Editing a nanobody against a lactoylglutathione lyase family enzyme

The target is a catechol 2,3-dioxygenase-like lactoylglutathione lyase family enzyme.

Target sequence: MLLGVTLGTNDLAKASAFYNAVLGTINMVQTMAVEGEIGYGVKGGQSCFWVLTPFNQQPASYGNGVQVTFQASNNDEVEAFHQMVLVLGGVDEGAPGYRYRPGYYGAYCRDLDGNKLHVMYQA

Starting nanobody, numbered sequentially rather than by an antibody scheme: QLQLVESGGGLVQAGGSLRLSCTASGFAVSMGWFRQGPGKEREFVASIIWVTGRTYYADSVKGRFTISRDNAKNTLYLQMNSLKSEDTAVYYCAASDLLLFAETGSEEYVDYWGKGTRVTVSS

Every structure and binding outcome here is predicted from a model of the interface, not measured.

What does R54H do to the starting nanobody? Predicted binding is essentially unchanged. The binder's Arg54 forms a salt bridge with Asp76 on a target helix, whereas His54 hydrogen-bonds to that aspartate and rests against it. The new contacts may make up for the lost charge pair. The starting design remains the parent sequence, the best so far and the one that receives the next edit.

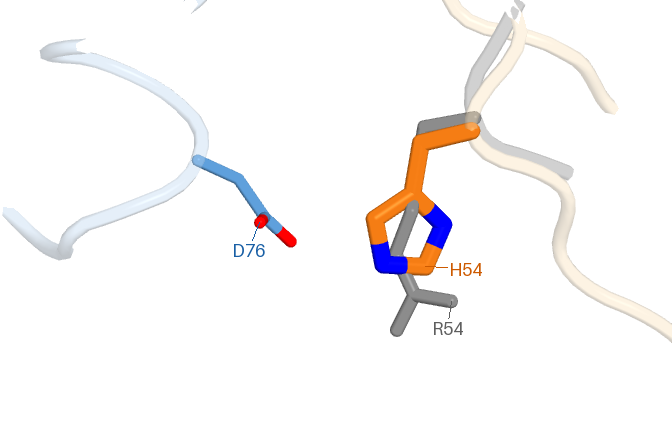
R54H beside target Asp76, with the old side chain in gray, the new one in orange and the target residue in blue. These views use one predicted model apiece and draw its polar contacts as dashes; the description keeps to bonds found in a majority of the models.

How does the design with L98V fare? Predicted affinity rises, and this becomes the parent sequence. The binder's Leu98 lies against Asn27 in a target loop and Val29 in a target strand, while the shorter Val98 keeps only the Asn27 contact. Losing a contact does not explain a gain, but valine branches at its beta carbon, next to the backbone, and may steady the binder's loop.

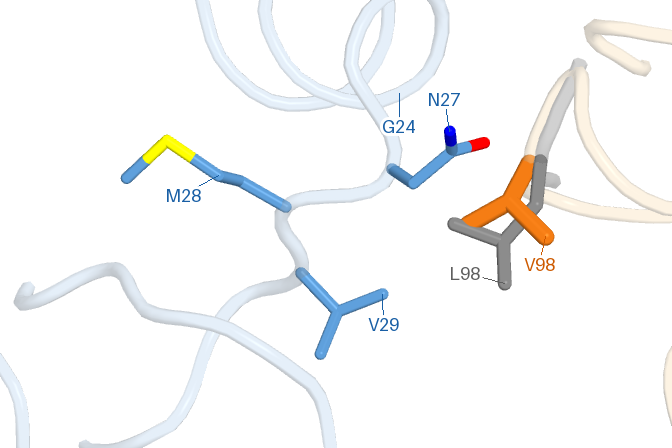
L98V with target Gly24, Asn27, Met28 and Val29.

What happens with R54K? The modelled interface improves, so the edit is carried forward. Like arginine, the binder's Lys54 forms a salt bridge with target Asp76, but it also packs against that residue. Its slimmer tip probably allows a closer fit without giving up the charge pair.

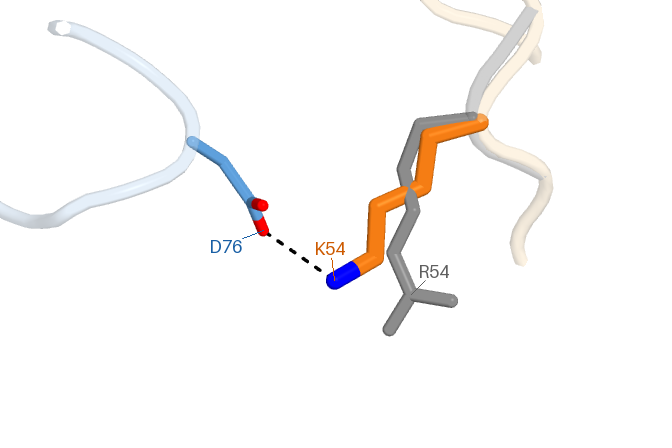
R54K next to target Asp76.

Does T52R change the prediction? Yes, predicted affinity falls sharply, and the edit is dropped. The binder's Thr52 sits against Ala80 on a target helix. Arg52 keeps that contact, adds packing and a salt bridge with target Glu79, and hydrogen-bonds to target Gln83. These additions look favorable and do not account for the result. One possibility is that fitting a long, charged chain here costs more than its contacts return.

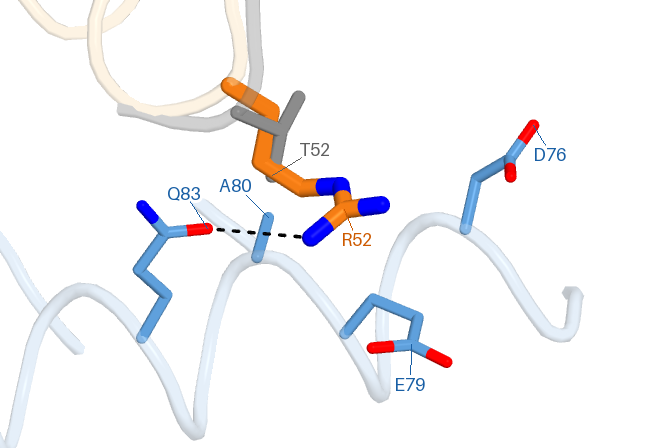
T52R among target Asp76, Glu79, Ala80 and Gln83.

What is the effect of Y56A? It is predicted to impair binding, so the parent sequence keeps Tyr56. That tyrosine only grazes target Asp76, and alanine has no lasting contact with the target. Elsewhere, binder Glu103 settles against target Glu77 and is no longer near the like charge of Asp76. These shifts offer no clear explanation, though the aromatic ring may support neighboring binder residues.

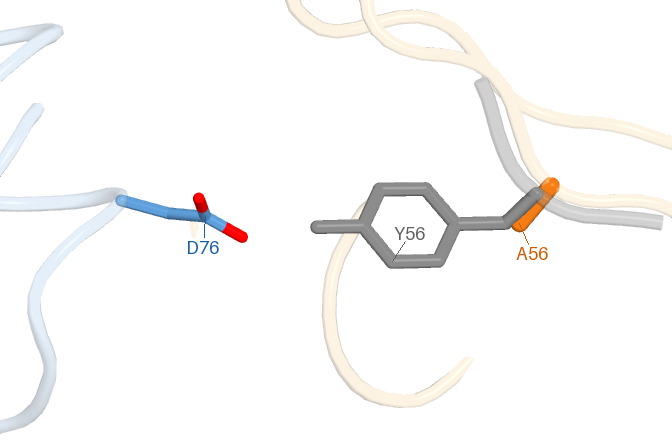
Y56A shown with target Asp76.

How does the interface respond to V51L? The edit is predicted to be very harmful and is discarded. The binder's Val51 nestles against Ala80, Gln83 and Met84 on a target helix, and its backbone hydrogen-bonds to Gln83. With leucine, the model cannot place the binder reliably, so there are no new contacts to compare. The site may be too snug for a longer side chain, even a hydrophobic one.

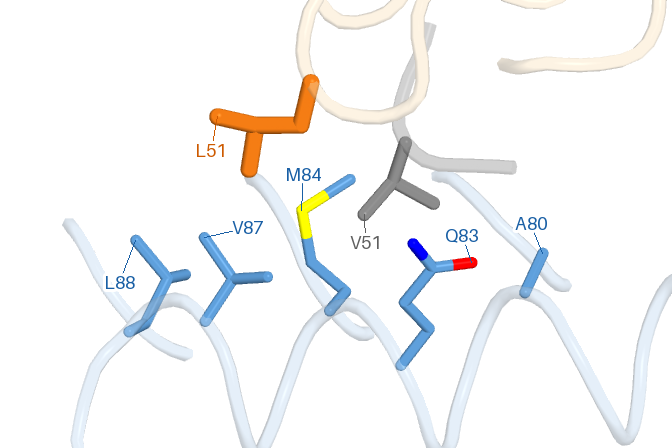
V51L with target Ala80, Gln83, Met84, Val87 and Leu88.

What comes of L99P? The modelled interface deteriorates severely, and the parent sequence stands. The binder's Leu99 touches target Thr25 and Glu77, while its backbone hydrogen-bonds to the backbone of target Gly24 and to target Asn27. The proline design yields no dependable bound structure. Proline lacks an amide hydrogen and restricts the chain's shape, so it probably disrupts this backbone pairing.

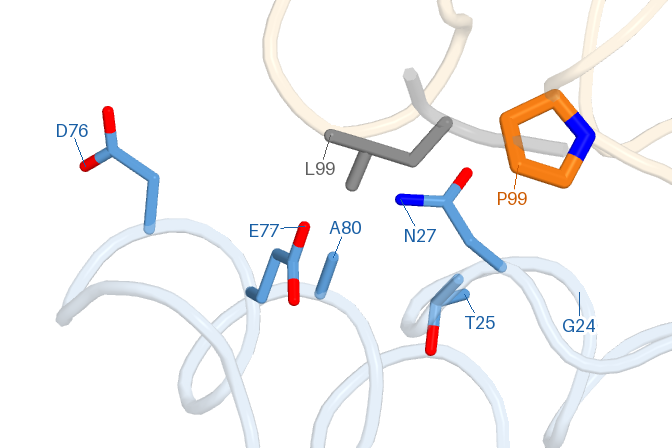
L99P amid target Gly24, Thr25, Asn27, Asp76, Glu77 and Ala80.

Where does V98Q lead? Predicted binding is greatly reduced, and valine stays. The binder's Gln98 lies against target Val29 and gives up the contact that Val98 makes with target Asn27. A flexible, polar side chain seems a poor substitute for a compact hydrophobic one beside this target loop.

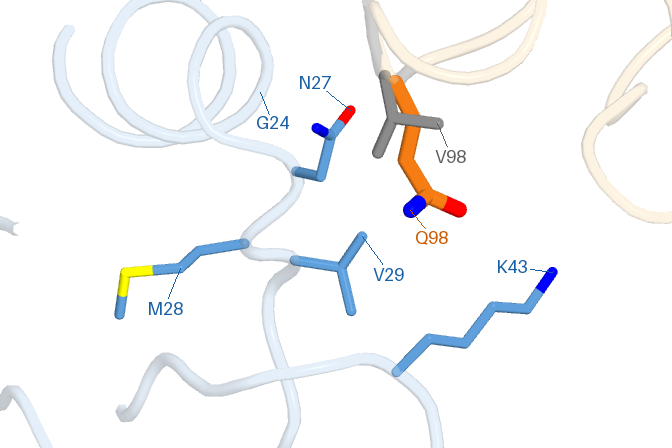
V98Q with target Gly24, Asn27, Met28, Val29 and Lys43.

What about D97H? It is predicted to be harmless but brings no gain, so it is not kept. The binder's Asp97 only brushes target Asn20 and Gly24, and His97 brushes Gly24 alone. A salt bridge between binder Asp111 and target Lys43 also disappears. This suggests that neither the side chain at 97 nor that bridge contributes much.

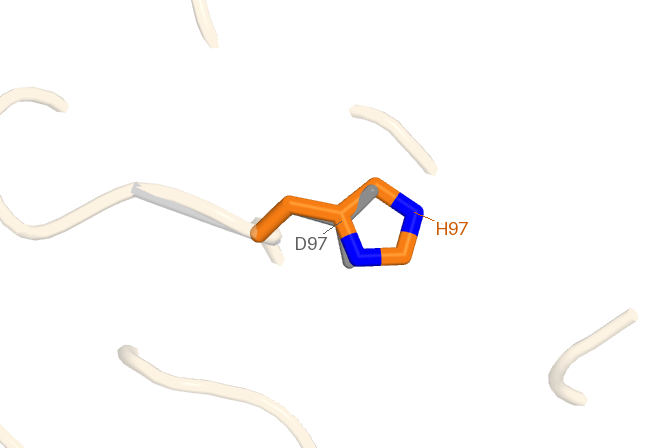
D97H, with no target residue near enough to be drawn.

How does V98Y compare with the parent sequence? Predicted affinity falls steeply, and the design is set aside. Whereas the binder's Val98 rests on target Asn27, tyrosine leaves the model with no trustworthy arrangement of the complex. Its ring is plausibly too bulky for this position, although no contacts are available to confirm that.

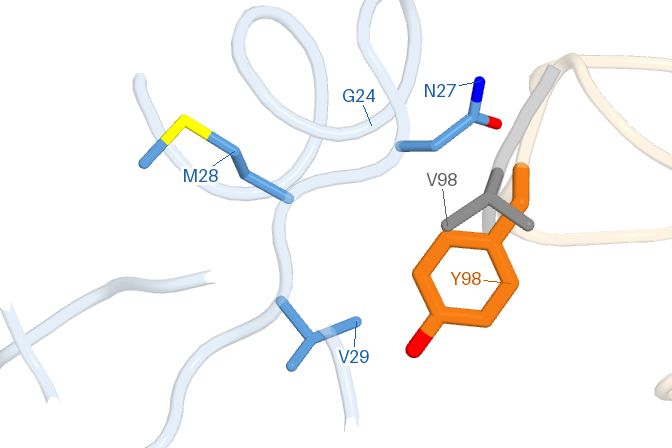
V98Y near target Gly24, Asn27, Met28 and Val29.

What does the model make of T52W? The edit is predicted to impair binding badly, so Thr52 remains. In the parent sequence this threonine meets target Ala80, but with tryptophan the binder's placement becomes uncertain. Arginine and tryptophan differ in chemistry yet are both large, which points to limited room against the helix.

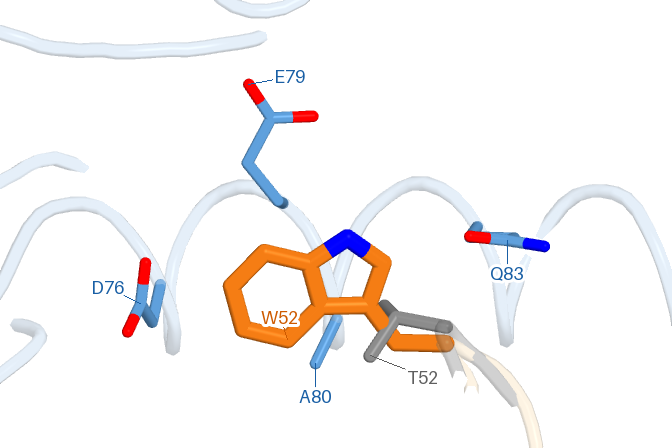
T52W alongside target Asp76, Glu79, Ala80 and Gln83.

Does V98I make a difference? Predicted binding is about the same, and the parent sequence retains Val98. The binder's Ile98 contacts target Asn27 as valine does, although nearby binder Leu100 stops packing there. Isoleucine has leucine's size but valine's beta branching, so its tie with valine suggests that branching matters more than one extra carbon.

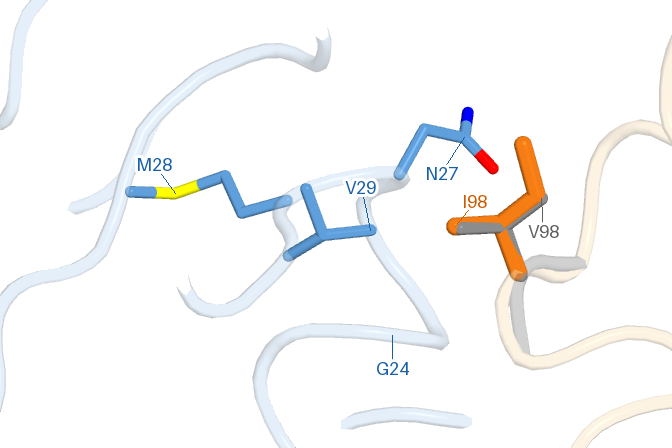
V98I beside target Gly24, Asn27, Met28 and Val29.

What follows from K54N? Predicted binding is reduced, so lysine stays. The binder's Lys54 both packs against target Asp76 and pairs with its charge, whereas the short, neutral Asn54 hardly reaches it. Across the residues tried here, close packing combined with a salt bridge appears to serve best.

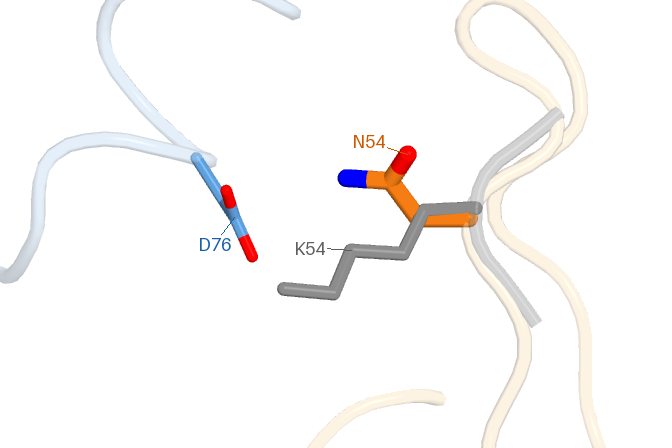
K54N shown beside target Asp76.

How does a design with E103H do? Predicted affinity holds roughly level, and the edit is not adopted. The binder's Glu103 hydrogen-bonds to Asn74 in a target loop but sits near the negative charges of target Asp76 and Glu77. His103 makes only a glancing contact with Asn74. Relief from repulsion may offset the lost hydrogen bond.

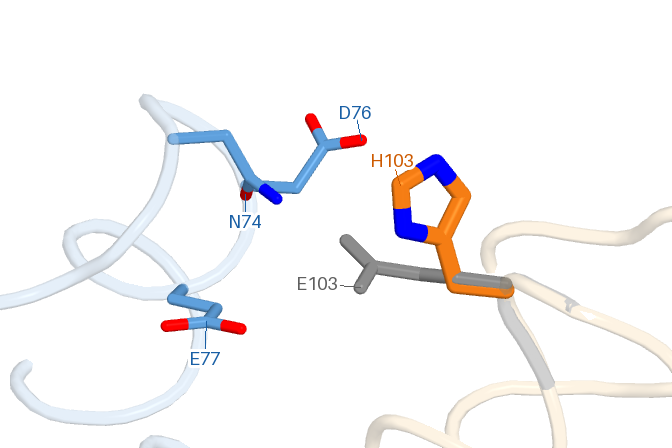
E103H with target Asn74, Asp76 and Glu77.

What results from L100I? The edit is predicted to be helpful and joins the parent sequence. At binder position 100, both leucine and isoleucine lie against target Asn27 and hydrogen-bond to it through the backbone, so the contacts do not explain the gain. As at position 98, beta branching might favor the loop's bound shape.

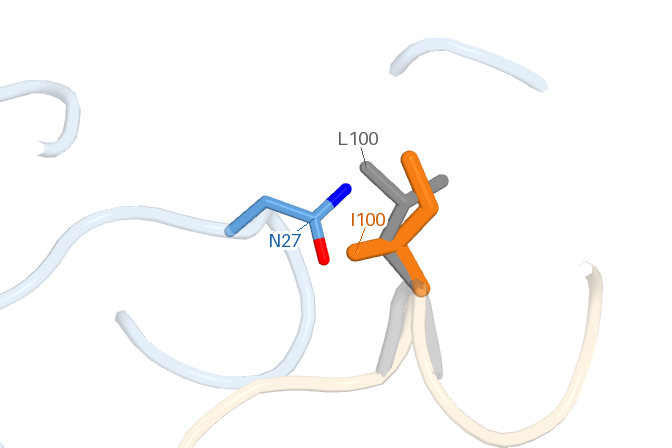
L100I next to target Asn27.

What is the outcome of V51Q? The modelled interface deteriorates greatly, and the binder keeps Val51. Gln51 still touches target Gln83 and Met84 and reaches Val87, but it loses valine's contact with Ala80 and the backbone hydrogen bond to Gln83. Together with the leucine result, this suggests that longer side chains, polar or not, unseat the binder from this helix.

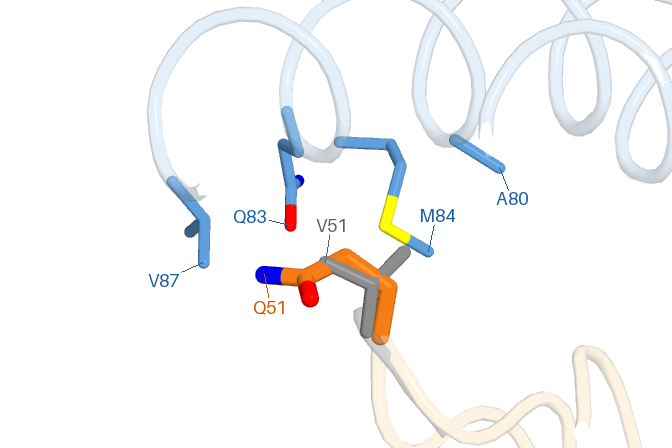
V51Q among target Ala80, Gln83, Met84 and Val87.

How does L99S play out? It is predicted to improve binding and is kept. The binder's Ser99 preserves the backbone hydrogen bonds with target Gly24 and Asn27 and still lies against Thr25. It gives up leucine's contact with target Glu77 but adds a hydrogen bond to the Thr25 backbone. Meanwhile, binder Glu103 comes to rest on Glu77 and is no longer close to target Asp76. The likely benefit is a hydroxyl that extends the hydrogen bonding while, unlike proline, leaving the backbone free to pair.

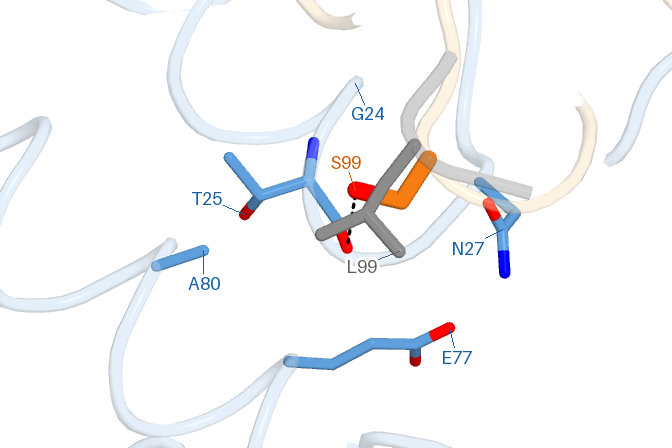
L99S with target Gly24, Thr25, Asn27, Glu77 and Ala80.

The best design overall is R54K+L98V+L99S+L100I. Its predicted binding is greatly improved over the start, and its interface is modelled with confidence.

Final sequence: QLQLVESGGGLVQAGGSLRLSCTASGFAVSMGWFRQGPGKEREFVASIIWVTGKTYYADSVKGRFTISRDNAKNTLYLQMNSLKSEDTAVYYCAASDVSIFAETGSEEYVDYWGKGTRVTVSS

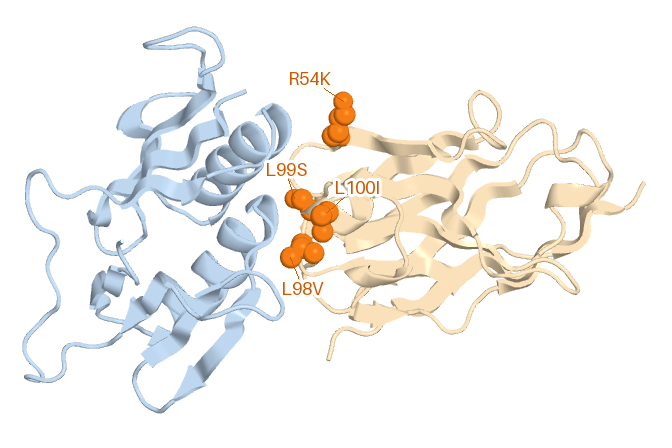
The whole final complex, with the target in pale blue, the binder in pale orange and the side chains that differ from the start as orange spheres.

The predictions favor a binder that grips two patches on this target. Along the target helix from Asp76 to Met84, they favor a compact valine at binder position 51, a small threonine at 52 and a lysine at 54 to pair with Asp76. The binder's Tyr56 is worth keeping despite its slight contact. Around target Gly24, Thr25 and Asn27, they favor beta-branched hydrophobic residues at binder positions 98 and 100, flanking a serine at 99 that hydrogen-bonds through both side chain and backbone. The binder's Phe27 also rests on target Ala21 and Met84, and its Val29 on target Gly24 and Thr25, though no edit tests either. Binder positions 97 and 103 each tolerate histidine without gain.

The predictions argue against longer side chains at binder position 51, bulky ones at 52, a short neutral one at 54, glutamine or tyrosine at 98, and proline at 99. On this surface, they appear to reward a compact fit and intact backbone hydrogen bonds more than extra contacts from a larger side chain.